Side-chain swaps in a minibinder for the NrdR ATP-cone domain

The target is the ATP-cone domain of the transcriptional repressor NrdR from Persephonella marina.

Target sequence: IVVKKKNGTTEPFNKDKIIRGIRLASKNRPVSEKQMVEIADEIEKYLLEEGKLVVESTEIGDLVQEKLKKIDPVSYLRFKSVYNEFQDIKD

Starting minibinder sequence: MSTEQHARALKIIVKYARLLVKNNEITEEVIEKITQKVMEEMGDSSESFYLEARSLVQDLLELRAILS

Predicted structure:
Amino acid sequence: IVVKKKNGTTEPFNKDKIIRGIRLASKNRPVSEKQMVEIADEIEKYLLEEGKLVVESTEIGDLVQEKLKKIDPVSYLRFKSVYNEFQDIKD
Amino acid sequence: MSTEQHARALKIIVKYARLLVKNNEITEEVIEKITQKVMEEMGDSSESFYLEARSLVQDLLELRAILS
Repeated sequence: IVVKKKNGTTEPFNKDKIIRGIRLASKNRPVSEKQMVEIADEIEKYLLEEGKLVVESTEIGDLVQEKLKKIDPVSYLRFKSVYNEFQDIKD
Repeated sequence: MSTEQHARALKIIVKYARLLVKNNEITEEVIEKITQKVMEEMGDSSESFYLEARSLVQDLLELRAILS
């Protein structure tokens, strides 16, 4: 699986990058390492089941936000704030 | 920090990160500058708030680098 970033570059799908992003968004929050790993695993499983070879980085960000919102609203806000900043970057 | 305080702090951090962070470089100077802006705009100069705000700034800048 290859991730297509907004700037047009690509990188390999990296579950650890997803976990690290969640960990940073949820620091000092009631989000366990197990929950972080589960989120990343669920996203990976979803993408593989769809048979996607290329996925937009924004789709991954949306999936993370959906899952964090159900677990901890502060972690969700932290992730969303940074995600919205990325969306506001002009070409 | 309350949920409401988090939301306010996040807006300030994002605003100044767009201005001050270049090439995803995260330096102590940038972290401190953004932290001071959070302190100023939220009107809290306590040491406990400073430590919490600084940690949040550092974490969000690292997250921003991951997402970029």

All structures and binding changes here come from a model's assessment of each variant's interface, not from measurement.

What happens when the binder takes two swaps, Leu10 to Tyr in helix 1 and Leu67 to Met in helix 3?

Prediction: The candidate comes out behind the start, which remains the working design. Leu10 originally rests against the target's Leu77, Arg78 and Ser81, and Leu67 against its Phe79, Val82 and Tyr83. The candidate cannot be placed reliably on the target, so its new contacts are unknown. Either swap could disturb a fit that suits leucine.

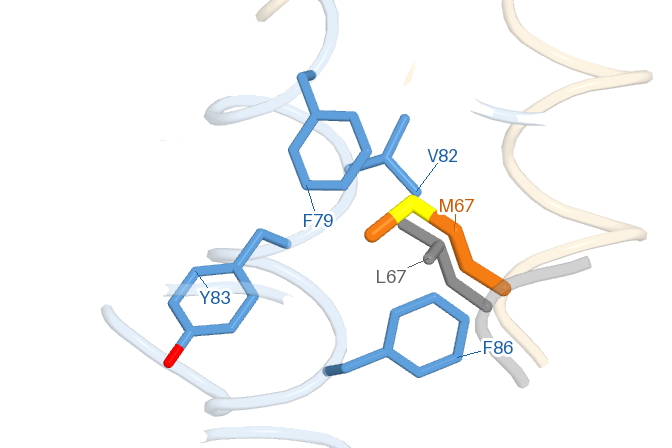
Leu67 to Met beside target Phe79, Val82, Tyr83 and Phe86, with the old side chain gray, the new one orange and target residues blue. Dashes in these pictures mark polar contacts in a single prediction; some don't hold up in repeat predictions, and the text doesn't count them.

How does Leu63 to Thr, in the binder's helix 3, fare?

Prediction: It falls behind, and leucine stays. Leu63 sits in a largely hydrophobic pocket formed by the target's Gly21, Leu24, Ala25, Phe79 and Val82. No dependable arrangement emerges with threonine, but a shorter, more polar side chain would plausibly fill that pocket poorly.

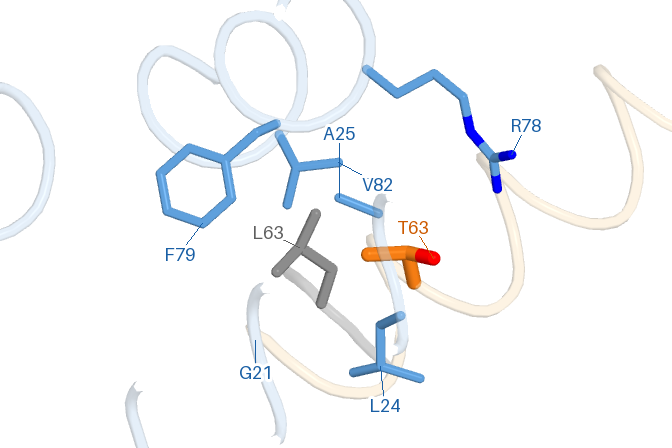
Leu63 to Thr among target Gly21, Leu24, Ala25, Phe79 and Val82.

What about the neighboring binder position, with Glu62 to Trp?

Prediction: The two designs finish about level, and the swap is not kept. Tryptophan leans on target Leu24 just as glutamate does, while the binder's Thr3 slips away from target Val74. The large ring finds no additional partner, which may be why it adds nothing.

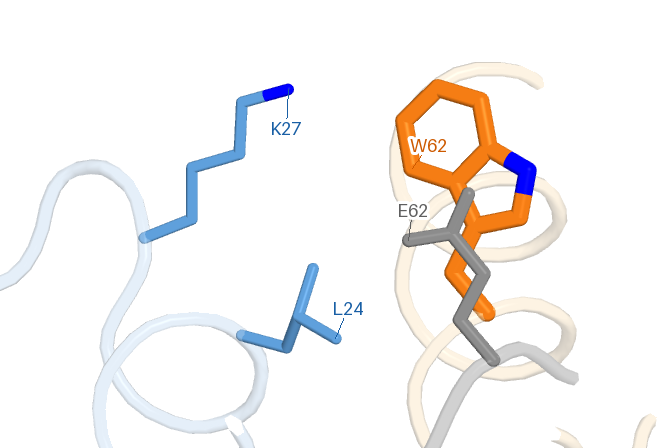
Glu62 to Trp near target Leu24 and Lys27.

What comes of pairing Leu63 to Pro with Ile66 to Tyr in helix 3?

Prediction: This candidate lands far behind and is dropped. In the working design, Leu63 fills its pocket and Ile66 lies against the target's Lys17, Arg20 and Leu24. The new placement is too uncertain to read. Proline lacks the backbone hydrogen that a helix relies on, making it a reasonable suspect, but tyrosine may contribute too.

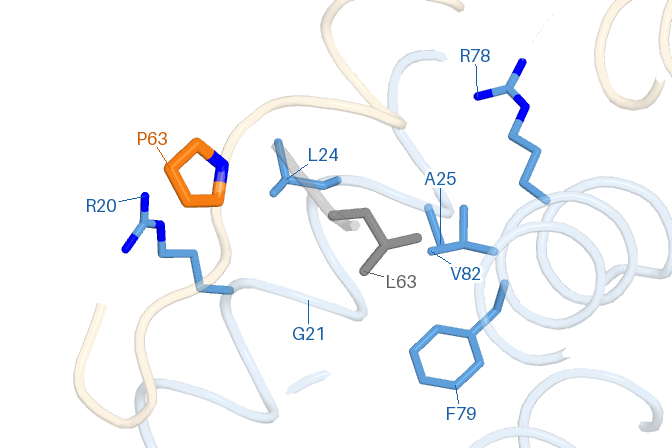
Leu63 to Pro, laid onto the earlier design's pose, near target Gly21, Leu24, Ala25, Phe79 and Val82.

Where does Asp59 to Ser, also in helix 3, leave the binder?

Prediction: It comes out ahead, and Ser59 enters the working design. Aspartate forms a salt bridge with target Lys27, whereas serine simply touches it. Elsewhere, binder Arg64 gains contact with target Glu85, and binder Leu67 with target Phe86. Thr3 loses target Val74, and Ile66 loses a backbone hydrogen bond with target Lys17. Perhaps the smaller residue lets the helix settle in a way that outweighs these losses.

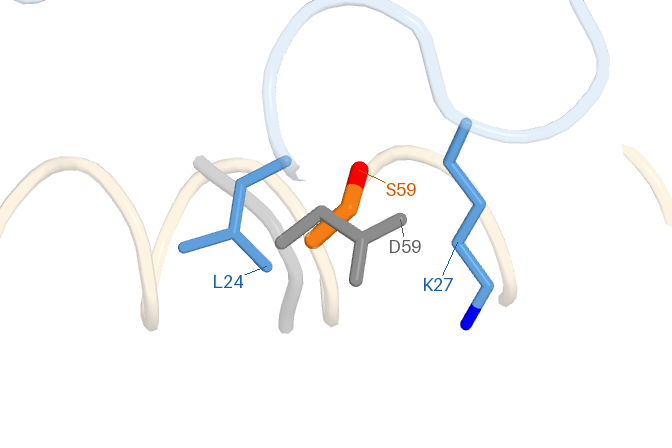
Asp59 to Ser beside target Leu24 and Lys27.

How do Thr3 to Ile and Val14 to Met perform together in helix 1?

Prediction: The pair moves ahead, and both are carried forward. Position 3 only grazes the target, at Val74 and Leu77 before and Pro73 and Leu77 afterward. Met14 keeps valine's contacts with target Ser81 and Glu85 and also reaches Val82. That longer hydrophobic reach could explain the gain, although neither swap is tested alone.

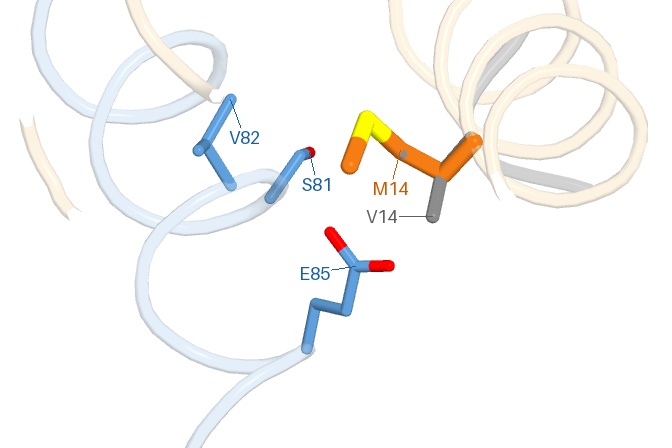
Val14 to Met with target Ser81, Val82 and Glu85.

What if the binder's tail end takes Ile66 to Arg and Ser68 to Arg?

Prediction: The candidate comes out behind, so neither is adopted. Ile66 touches the target's Lys17, Arg20 and Leu24, but Arg66 keeps only Arg20, putting two positive charges close together. Ser68 has a backbone hydrogen bond with target Lys5 and rests on Phe86, while Arg68 merely brushes both. Binder Leu67 also loses target Phe79. Repulsion and looser packing may both play a part.

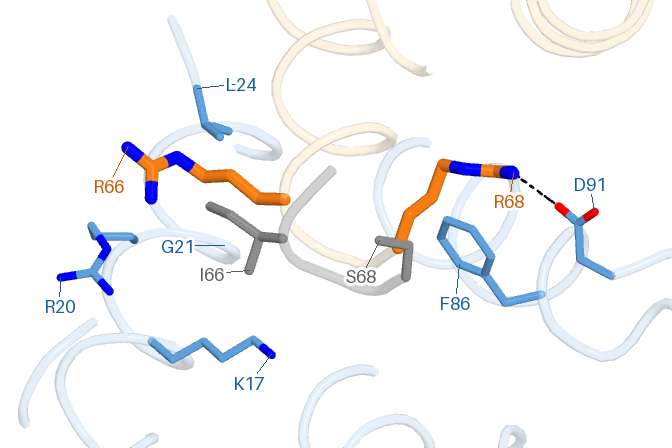
Ile66 to Arg and Ser68 to Arg with target Lys17, Arg20, Gly21, Leu24, Phe86 and Asp91.

How does the binder respond to His6 to Tyr in helix 1?

Prediction: It drops far behind, and the swap is discarded. Both rings lie against target Val74, but only histidine hydrogen-bonds to target Arg78. The bulkier tyrosine apparently cannot put its polar group where that arginine can use it.

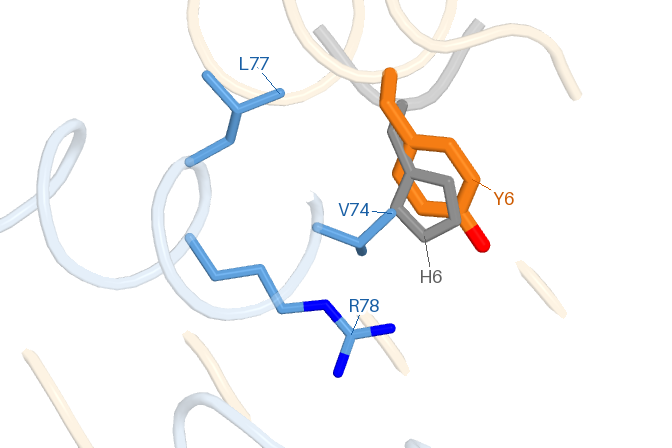
His6 to Tyr near target Val74, Leu77 and Arg78.

What does Leu60 to Thr do in helix 3?

Prediction: The result is roughly a tie, and the working design keeps leucine. Leu60 presses against target Arg78, whereas threonine only skims Val82. Binder Arg64 also loses its contact with target Glu85. The contacts do not explain why this thinner packing costs so little.

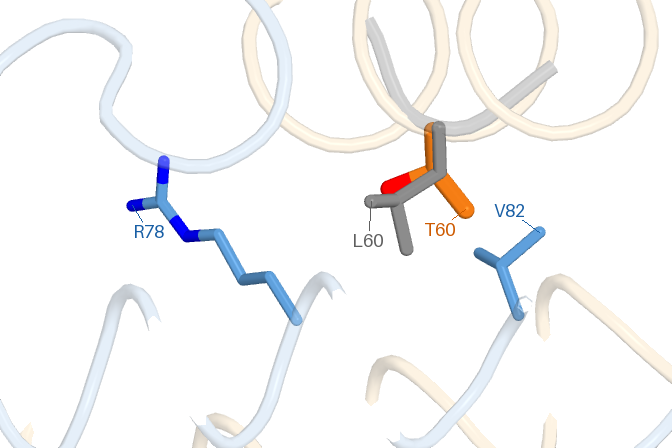
Leu60 to Thr beside target Arg78 and Val82.

Back in helix 1, what is the effect of His6 to Glu?

Prediction: Glutamate comes out ahead and joins the working design. It retains the contact with target Val74, adds Leu77, and replaces histidine's hydrogen bond to Arg78 with a salt bridge. Together with the tyrosine result, this suggests that position 6 benefits from engaging that arginine, especially with an opposite charge.

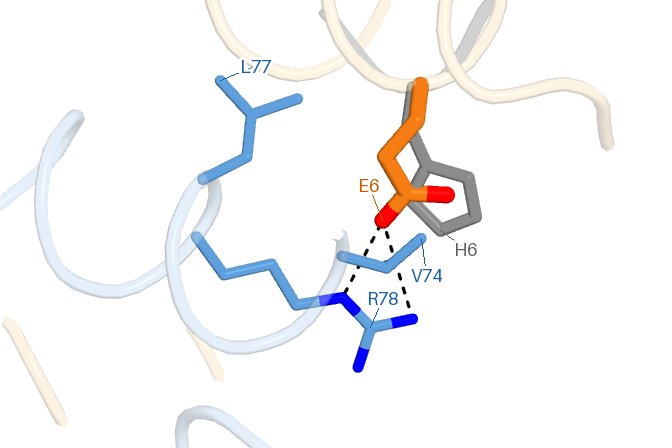
His6 to Glu near target Val74, Leu77 and Arg78.

How does Leu63 to Thr play out in the current working design?

Prediction: Here it finishes far behind, so Leu63 stays. Threonine makes a hydrogen bond to the backbone of target Ala25, but of leucine's packing partners it retains only Val82. Binder Glu6 loses target Val74 and Leu77, and Ser59 loses target Leu24, though Met14 picks up target Ser81. A hydrogen bond seems a poor trade for a filled hydrophobic pocket.

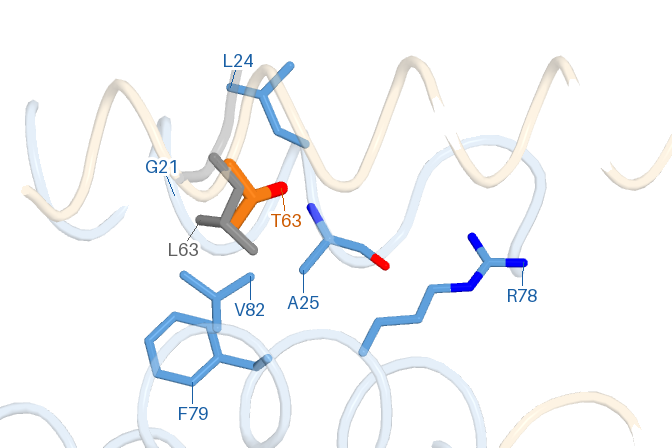
Leu63 to Thr with target Gly21, Leu24, Ala25, Arg78, Phe79 and Val82.

What follows from Ser48 to Glu, earlier in the binder's helix 3?

Prediction: The standing is essentially unchanged, and serine is retained. Neither side chain makes lasting contact with the target, so the added charge probably has nothing there to act on.

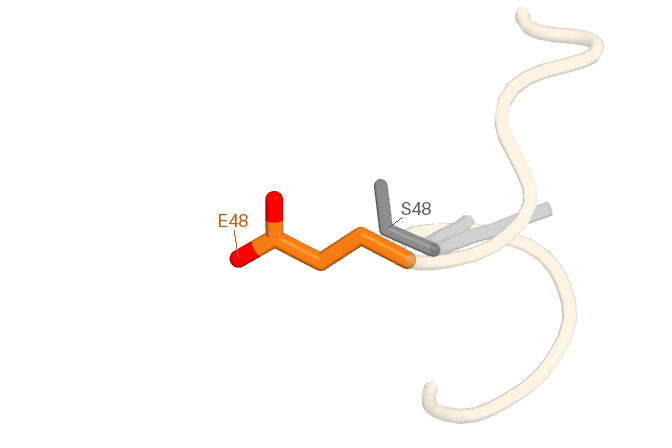
Ser48 to Glu, with no target residue close enough to be drawn.

How does the binder do with Leu19 to Ile in helix 1 and Ile66 to Leu in helix 3?

Prediction: This candidate pulls ahead and becomes the working design. Position 19 has no consistent target partner in either form. Position 66 keeps target Lys17 and shifts from Leu24 to Arg20, while binder Ser59 also loses Leu24. Leucine generally suits a helix better than isoleucine and may fit better at 66, but the two swaps cannot be judged separately.

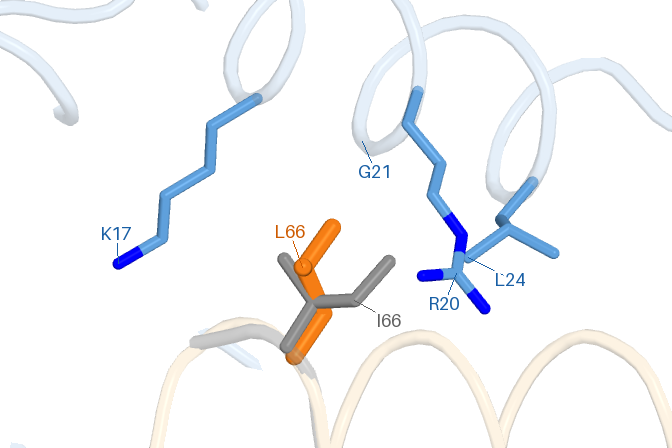
Ile66 to Leu beside target Lys17, Arg20, Gly21 and Leu24.

What happens when Glu6 to Gln accompanies Leu60 to Thr?

Prediction: The combination falls behind and is set aside. Gln6 hydrogen-bonds to target Arg78 but gives up the salt bridge and the packing against Val74 and Leu77. Thr60 hardly reaches target Val82, where leucine meets both it and Arg78. Binder Ile3 and Ala7 gain target Val74 and Leu77 respectively, while Arg64 loses its packing against target Glu85. Since Thr60 alone is about neutral in an earlier design, the change at position 6 is the likelier cause, though that is unproven.

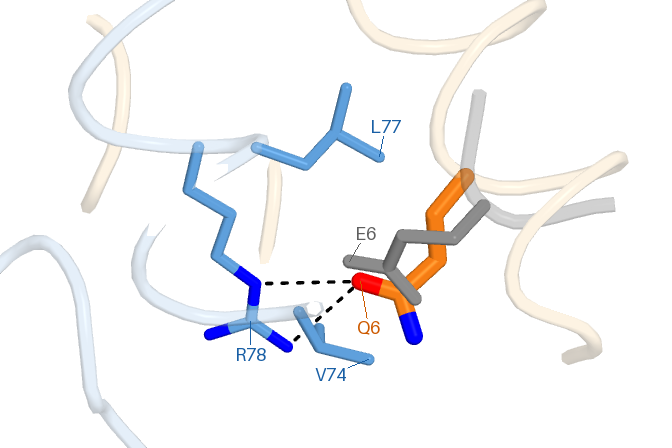
Glu6 to Gln near target Val74, Leu77 and Arg78.

What does exchanging one positive residue for another, Arg64 to Lys, do in helix 3?

Prediction: Lysine comes out behind, and arginine stays. Arg64 lies against the target's Val82, Glu85 and Phe86 and forms a salt bridge with Glu85. Lys64 has only a glancing contact with Val82, and binder Leu67 loses target Phe86. Arginine's reach and broad, flat tip appear to matter beyond its charge.

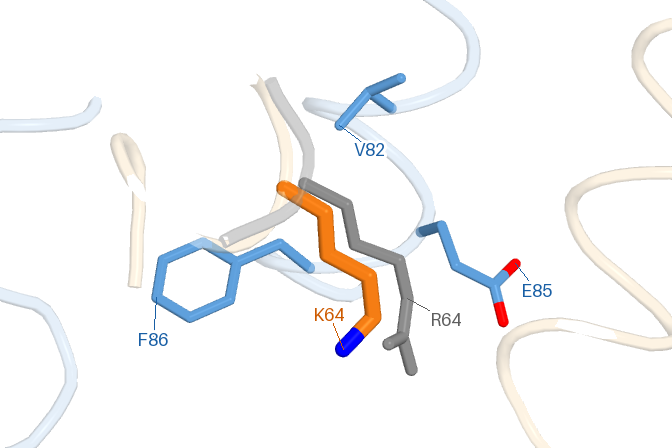
Arg64 to Lys with target Val82, Glu85 and Phe86.

Where do Leu10 to Gln and Leu66 to Ala put the binder?

Prediction: They put it far behind, and both leucines are kept. Gln10 still meets target Leu77 and Arg78 but loses Ser81. Leu66 rests on target Lys17 and Arg20, while alanine only grazes those residues and Leu24. Both swaps remove hydrophobic surface, which may account for the drop, but their shares are unknown.

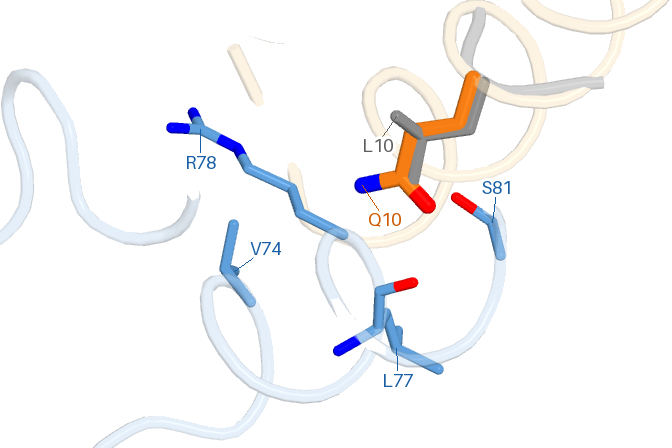
Leu10 to Gln beside target Val74, Leu77, Arg78 and Ser81.

The best design overall carries Thr3 to Ile, His6 to Glu, Val14 to Met, Leu19 to Ile, Asp59 to Ser and Ile66 to Leu. It comes out far ahead of the start in the prediction, with a confidently modelled interface.

Final sequence: MSIEQEARALKIIMKYARILVKNNEITEEVIEKITQKVMEEMGDSSESFYLEARSLVQSLLELRALLS

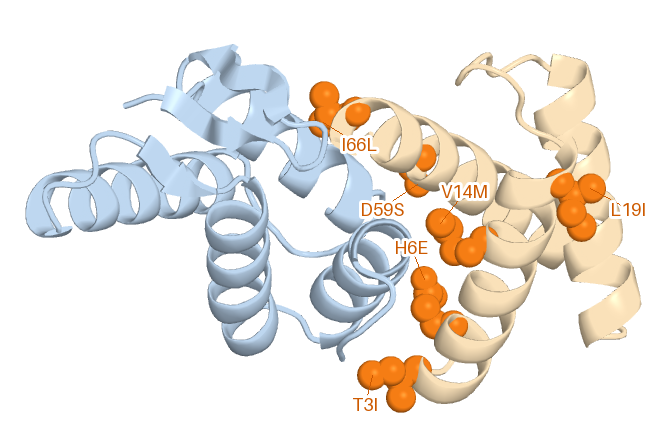
The whole final complex, with the target pale blue, the binder pale orange and side chains that differ from the start as orange spheres.

Against this target, the predictions favor a hydrophobic face built from binder helices 1 and 3. Its clearest anchor is Leu63, in the pocket lined by target Gly21, Leu24, Ala25, Phe79 and Val82. Leucines at 10, 66 and 67 and methionine at 14 extend that face, though their support comes only from paired swaps. Around it, the predictions favor glutamate at 6 facing target Arg78, arginine at 64 facing target Glu85, and serine over aspartate at 59.

The swaps tried alone at binder positions 48, 60 and 62 make little predicted difference. The predictions argue against threonine at 63, tyrosine at 6 and lysine at 64. With less certainty, they also discourage proline at 63, trimming the hydrophobic face, and placing a positive charge at 66 beside target Arg20.